# Mutating an antibody Fv against flagellar protein FliT

The target is flagellar protein FliT from a Gammaproteobacteria bacterium.

Target sequence: MSSDRTRQLVEIIGLSKDMLTKARDHEWQRVAELEVARKTLVMRCFQLPTEEQDVAEVAAAIKEILRLNHDVSEIGRQHQDALVKEIRTGNIGRTASAAYLNCAP

Starting Fv, with heavy (HC) and light (LC) chains each numbered sequentially: VH: EVQLVESGGGLMRPGGSLKLSCAASGFTFSDYWMSWVRQTPEKRLEWVAYIYKGGGSTYYADTEKGRFTISRDNAKNTLYLQLSSLKIEDTAMYYCVRGKPGSTILAYWGQGTSVTVSS VL: DIKMTQSPSSMYASLGERVTFTCKASQDITVAVSWFQQRPGKSPKTLIYRAFNLHDGVPSRFSGSGSGQDYSLTISSLEYEDMGVYFCLQYSREPLTFGGGTKLELK

All structures here are predicted, and each outcome comes from comparing modelled interfaces rather than from a measurement.

## HC G102M / LC S92N

The HC G102M / LC S92N mutant ranks far lower than its parent, the starting design. LC Ser92 in CDR-L3 hydrogen bonds to target Arg7 and Arg44 through its backbone, and to Arg44 through its side chain, while HC Gly102 just grazes target Val10. The larger replacements may not fit, but the mutant has no reliable binding pose in which to check this.

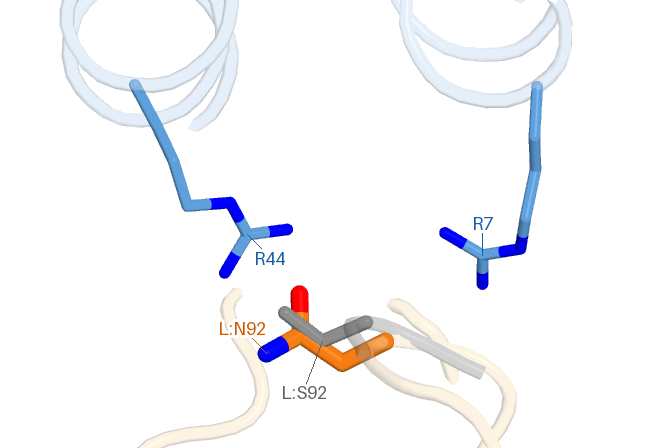
LC S92N beside target Arg7 and Arg44, with the old side chain gray, the new one orange and target residues blue. Here and below, any dashes link polar atoms that lie close in one sampled model; the text goes by what most predictions agree on, which may be fewer bonds.

## LC Y91I/E94N

Predicted affinity is much lower with LC Y91I/E94N. Both parent residues engage target Arg7, LC Tyr91 by a backbone hydrogen bond and LC Glu94 by a salt bridge. Neutral asparagine cannot replace that charge pairing, which may be one reason the Fv no longer docks convincingly.

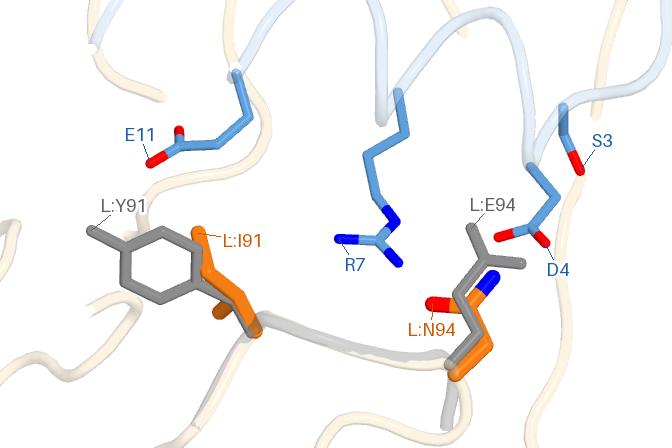
LC Y91I/E94N overlaid on the parent's pose, with target Ser3, Asp4, Arg7 and Glu11.

## LC V31A/E94L

LC V31A/E94L is computed to be strongly unfavorable. Alanine shortens a side chain that rests on target Ala37, leucine removes the charge facing target Arg7, and the pose becomes uncertain. Both mutants lacking LC Glu94 suggest that its salt bridge outweighs any repulsion from nearby target Asp4, although neither changes it alone.

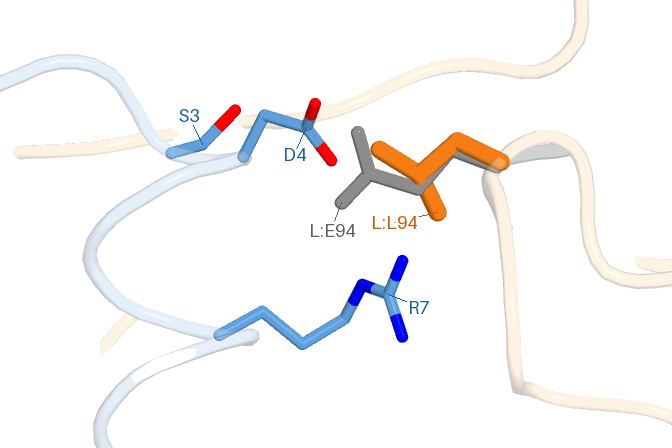
LC E94L overlaid on the parent's pose, near target Ser3, Asp4 and Arg7.

## HC T58R / LC F52E

With HC T58R / LC F52E, the design ranks far lower. HC Thr58 has no consistent target contact, whereas LC Phe52 lies against target Arg30 and Leu34. Glutamate might seem a good partner for the arginine, but it would cover the leucine poorly. Lost nonpolar packing is plausible, though the mutant cannot be placed with confidence.

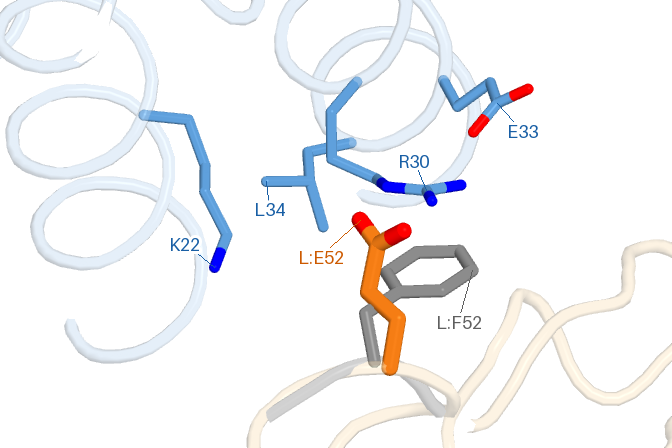
LC F52E superimposed on the parent's pose, with target Lys22, Arg30, Glu33 and Leu34.

## HC I105P / LC R93K

HC I105P / LC R93K gives much lower predicted affinity. In the parent, HC Ile105 brushes target Glu11, and LC Arg93 leans on target Arg44 despite their like charges. Lysine keeps that repulsion, while proline restricts the backbone and could reshape CDR-H3. No dependable pose emerges to separate these effects.

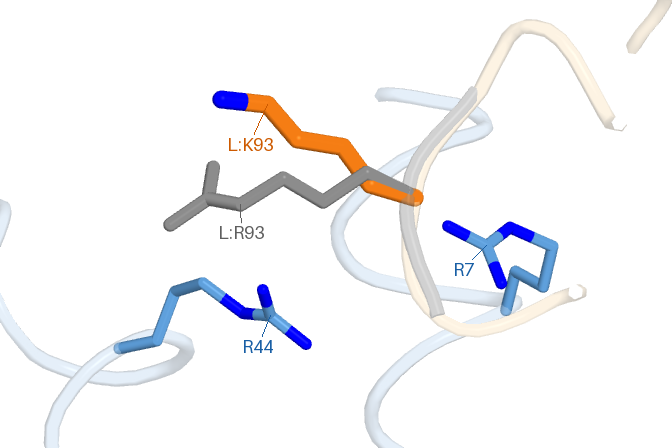
LC R93K superimposed on the parent's pose, beside target Arg7 and Arg44.

## HC K53P

On its own, HC K53P ranks lower. Neither lysine nor proline makes a steady target contact from this CDR-H2 position, so contacts don't explain the drop. Proline may disturb the shape of the loop.

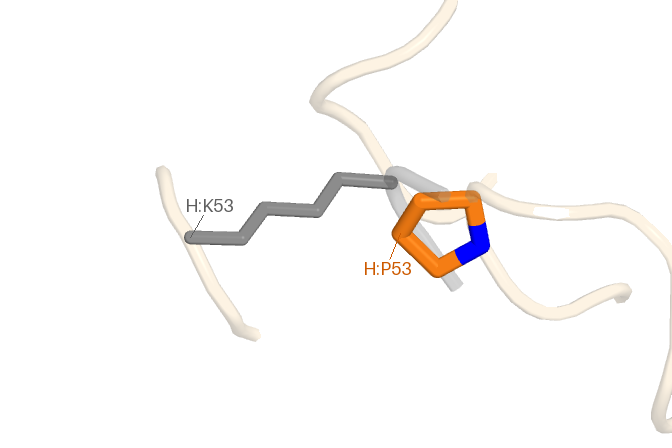
HC K53P, with no target residue close enough to draw.

## HC S103W / LC R93Y

Predicted affinity is about unchanged for HC S103W / LC R93Y, so the starting design remains the parent. HC Ser103 hardly reaches target Val10, while tryptophan covers both Val10 and Gly14. LC Tyr93 keeps the packing against target Arg44 and trades charge repulsion for a hydrogen bond.

Elsewhere, LC Arg50 loses contact with target Leu34, and LC Asn53 loses its hydrogen bond to target Lys22. The gains and losses may simply cancel.

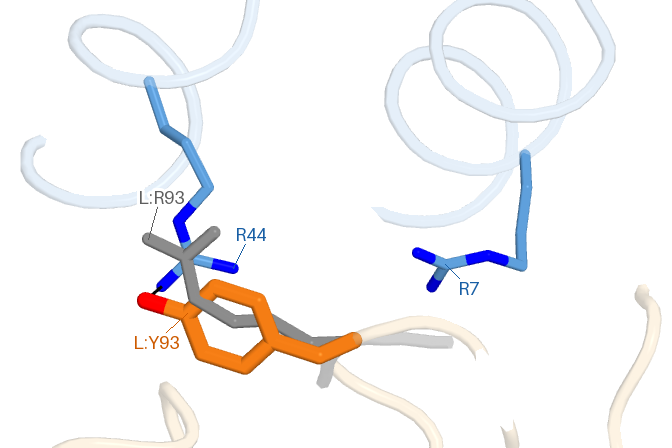
LC R93Y with target Arg7 and Arg44.

## LC V31I/R93F

LC V31I/R93F ranks higher and becomes the parent. In CDR-L1, the extra carbon of LC Ile31 reaches target Leu34 as well as Ala37, which valine already touches. LC Phe93 still lies against target Arg44, now without a competing positive charge.

Both make chemical sense, since an aliphatic side chain suits a nonpolar helix surface and an aromatic ring can pair well with arginine. Because they arrive together, neither can take sole credit.

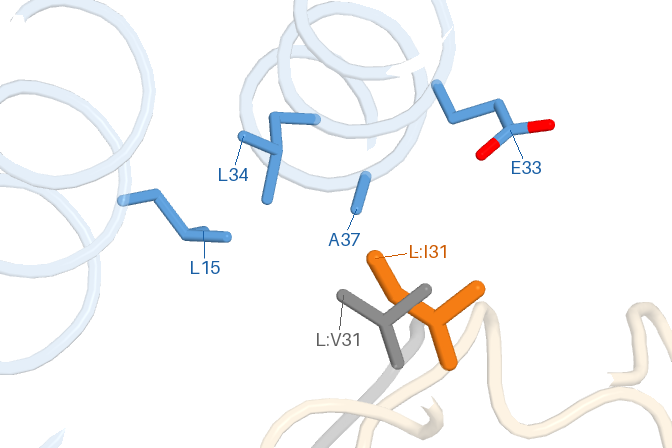
LC V31I among target Leu15, Glu33, Leu34 and Ala37.

## LC F52V/N53R

The LC F52V/N53R pair is computed to be highly unfavorable. Valine offers less surface to target Arg30 and Leu34 than the ring it replaces. LC Asn53 hydrogen bonds to target Asp18 and Lys22, and a long arginine could attract the first while repelling the second. These remain inferences, as the mutant's placement is unresolved.

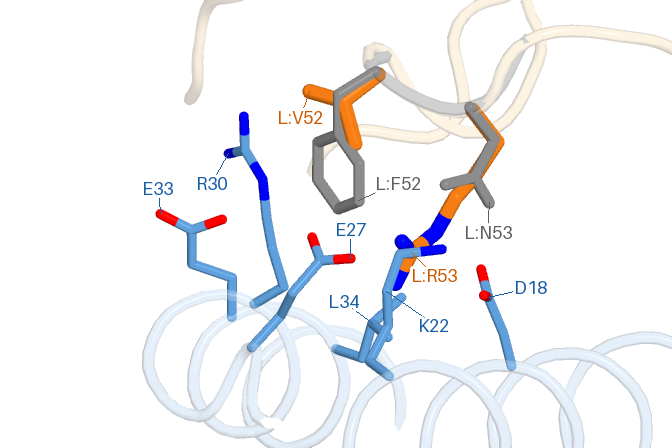
LC F52V/N53R laid onto the parent's pose, with target residues including Asp18, Lys22, Arg30 and Leu34.

## HC Y50Q / LC R50S

Predicted affinity falls far below the parent's with HC Y50Q / LC R50S. LC Arg50 forms salt bridges to target Glu11 and Asp18 and stretches across Gly14 and Leu15. Serine has neither the charge nor the reach for this. Glutamine also removes the HC Tyr50 ring from beside target Arg7, and no trustworthy pose remains.

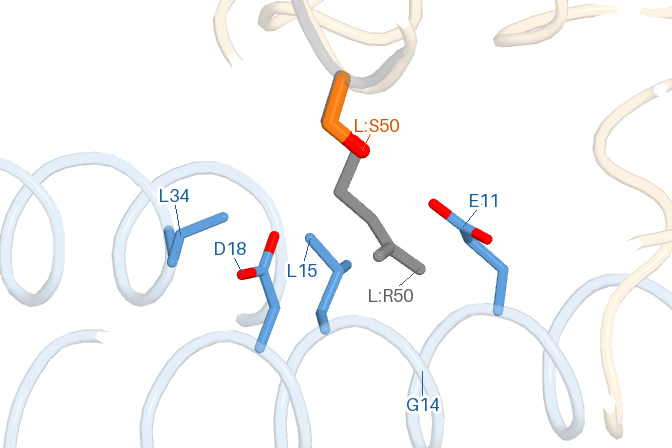
LC R50S laid onto the parent's pose, with target Glu11, Gly14, Leu15, Asp18 and Leu34.

## HC S57N / LC R50L

The HC S57N / LC R50L mutant ranks far lower, again without a convincing pose. HC Ser57 only skims target Ser3 and Thr6, so suspicion falls on losing LC Arg50. Leucine could supply nonpolar contact but cannot pair with target Glu11 or Asp18. Both replacements point to a need for charge here, though each comes with a second mutation.

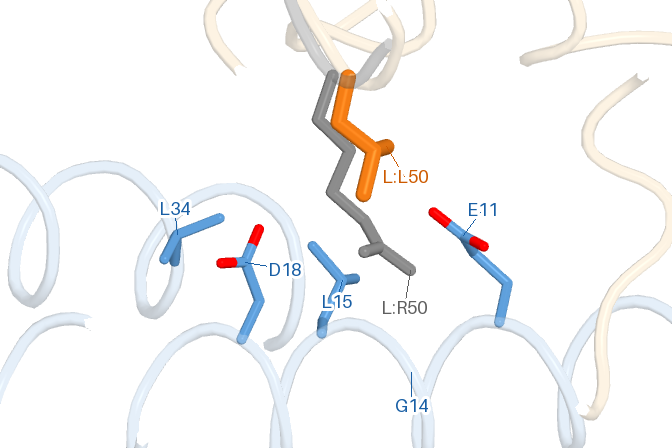
LC R50L overlaid on the parent's pose, facing target Glu11, Gly14, Leu15, Asp18 and Leu34.

## HC T104S / LC A32L

HC T104S / LC A32L is computed to be favorable, and both mutations carry forward. LC Ala32 has no stable contact, whereas leucine reaches target Glu11 and Leu15. HC Thr104 sits against target Arg7, while the smaller serine only grazes Arg7 and Glu11.

New packing also appears between HC Trp33 and target Arg7, HC Ile105 and target Glu11, and LC Ile31 and target Leu15. This closer fit seems to outweigh losing the LC Arg50 salt bridge to target Glu11 and the LC Asn53 hydrogen bond to target Lys22.

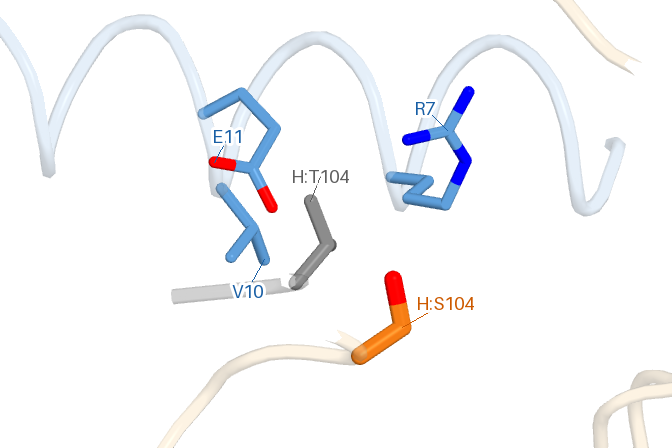
HC T104S near target Arg7, Val10 and Glu11.

## HC G54D

Predicted affinity is higher with HC G54D, making this mutant the new parent. Neither glycine nor aspartate contacts the target steadily. However, HC Tyr50 and Tyr52 gain hydrogen bonds to Asp4 in the target's N-terminal loop, and Tyr50 also packs against it. Replacing a flexible glycine may settle CDR-H2 into a shape that presents these tyrosines better.

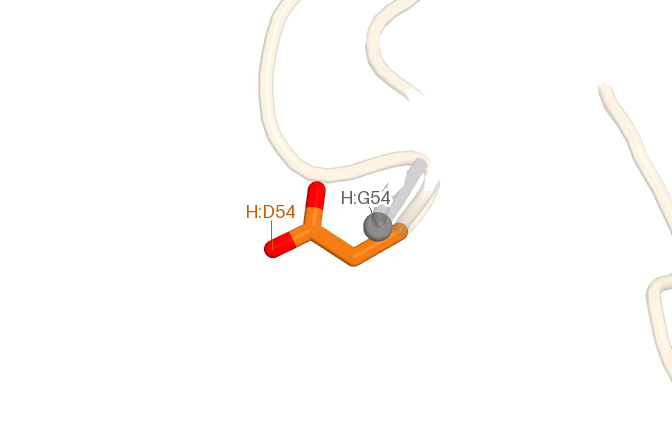
HC G54D, with no target residue within drawing range.

## LC D28R

LC D28R ranks far below the parent. LC Asp28 lightly touches target Thr40 and Arg44, while arginine finds no steady partner. Reversing the charge near target Arg44 may shift the whole Fv, since HC Tyr50 and Tyr52 lose their hold on target Asp4. New contacts from HC Ser57 to target Ser3 and from LC Thr30 to target Leu41 apparently don't compensate.

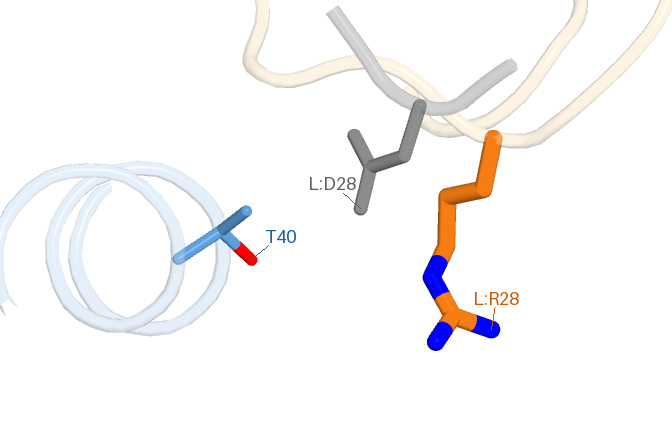
LC D28R near target Thr40.

## HC Y52F / LC F93Y

HC Y52F / LC F93Y is computed to be unfavorable and is not kept. Without its hydroxyl, HC Phe52 cannot hydrogen bond to target Asp4 and Thr6, and simply rests against Ser3 and Thr6. HC Tyr50 also lets go of target Asp4, and HC Trp33 of target Thr6, although HC Tyr59 gains a hydrogen bond to that aspartate.

LC Tyr93 contacts target Arg44 as phenylalanine does. The HC mutation therefore looks the likelier cause, though it is not tested alone.

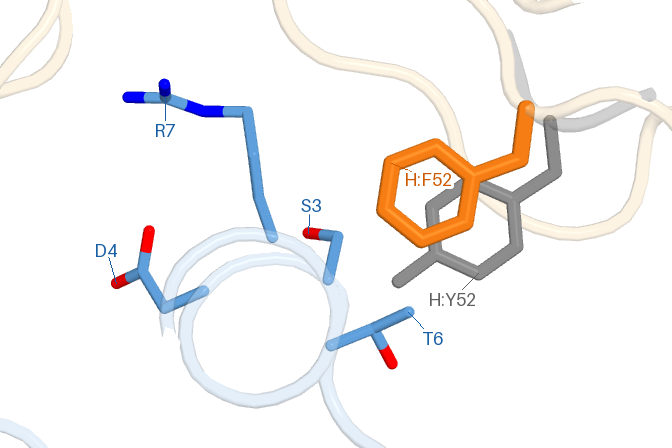
HC Y52F with target Ser3, Asp4, Thr6 and Arg7.

## The final design and what FliT wants

The best design combines HC G54D/T104S with LC V31I/A32L/R93F. It ranks far higher than the start and has a confidently predicted interface.

Final sequences: VH: EVQLVESGGGLMRPGGSLKLSCAASGFTFSDYWMSWVRQTPEKRLEWVAYIYKDGGSTYYADTEKGRFTISRDNAKNTLYLQLSSLKIEDTAMYYCVRGKPGSSILAYWGQGTSVTVSS VL: DIKMTQSPSSMYASLGERVTFTCKASQDITILVSWFQQRPGKSPKTLIYRAFNLHDGVPSRFSGSGSGQDYSLTISSLEYEDMGVYFCLQYSFEPLTFGGGTKLELK

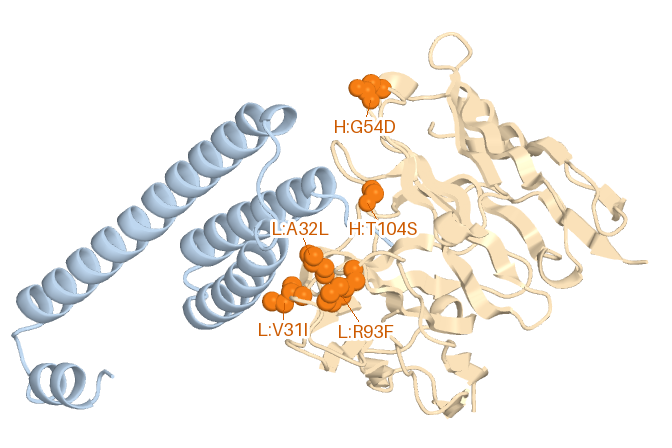
The final complex, with the target pale blue, the binder pale orange and side chains that differ from the start as orange spheres.

The predictions favor charged anchors opposite the target's charged helix residues. LC Arg50 pairs with target Asp18 and, in the final model, again with Glu11, while LC Glu94 pairs with target Arg7. Hydrogen bonds support them, from the LC Tyr91 backbone to target Arg7, LC Ser92 to target Arg44, and LC Asn53 to target Asp18.

Around these anchors, the models prefer larger aliphatic residues at LC 31 and 32, covering target Leu15, Leu34, Ala37 and Leu41. Aromatic rings suit LC 52, against target Arg30 and Leu34, and LC 93, against target Arg44. Near the target's N-terminus, the favored arrangement has HC Trp33 for packing and HC Tyr50 and Tyr52 for hydrogen bonds, apparently helped indirectly by HC Asp54.

The predictions argue against neutralizing the anchors, shrinking the nonpolar contacts, removing the HC Tyr52 hydroxyl, placing arginine at LC 28, or putting proline at HC 53 or 105. Of these warnings, only LC D28R and HC K53P rest on single mutations, and the others are inferred from pairs.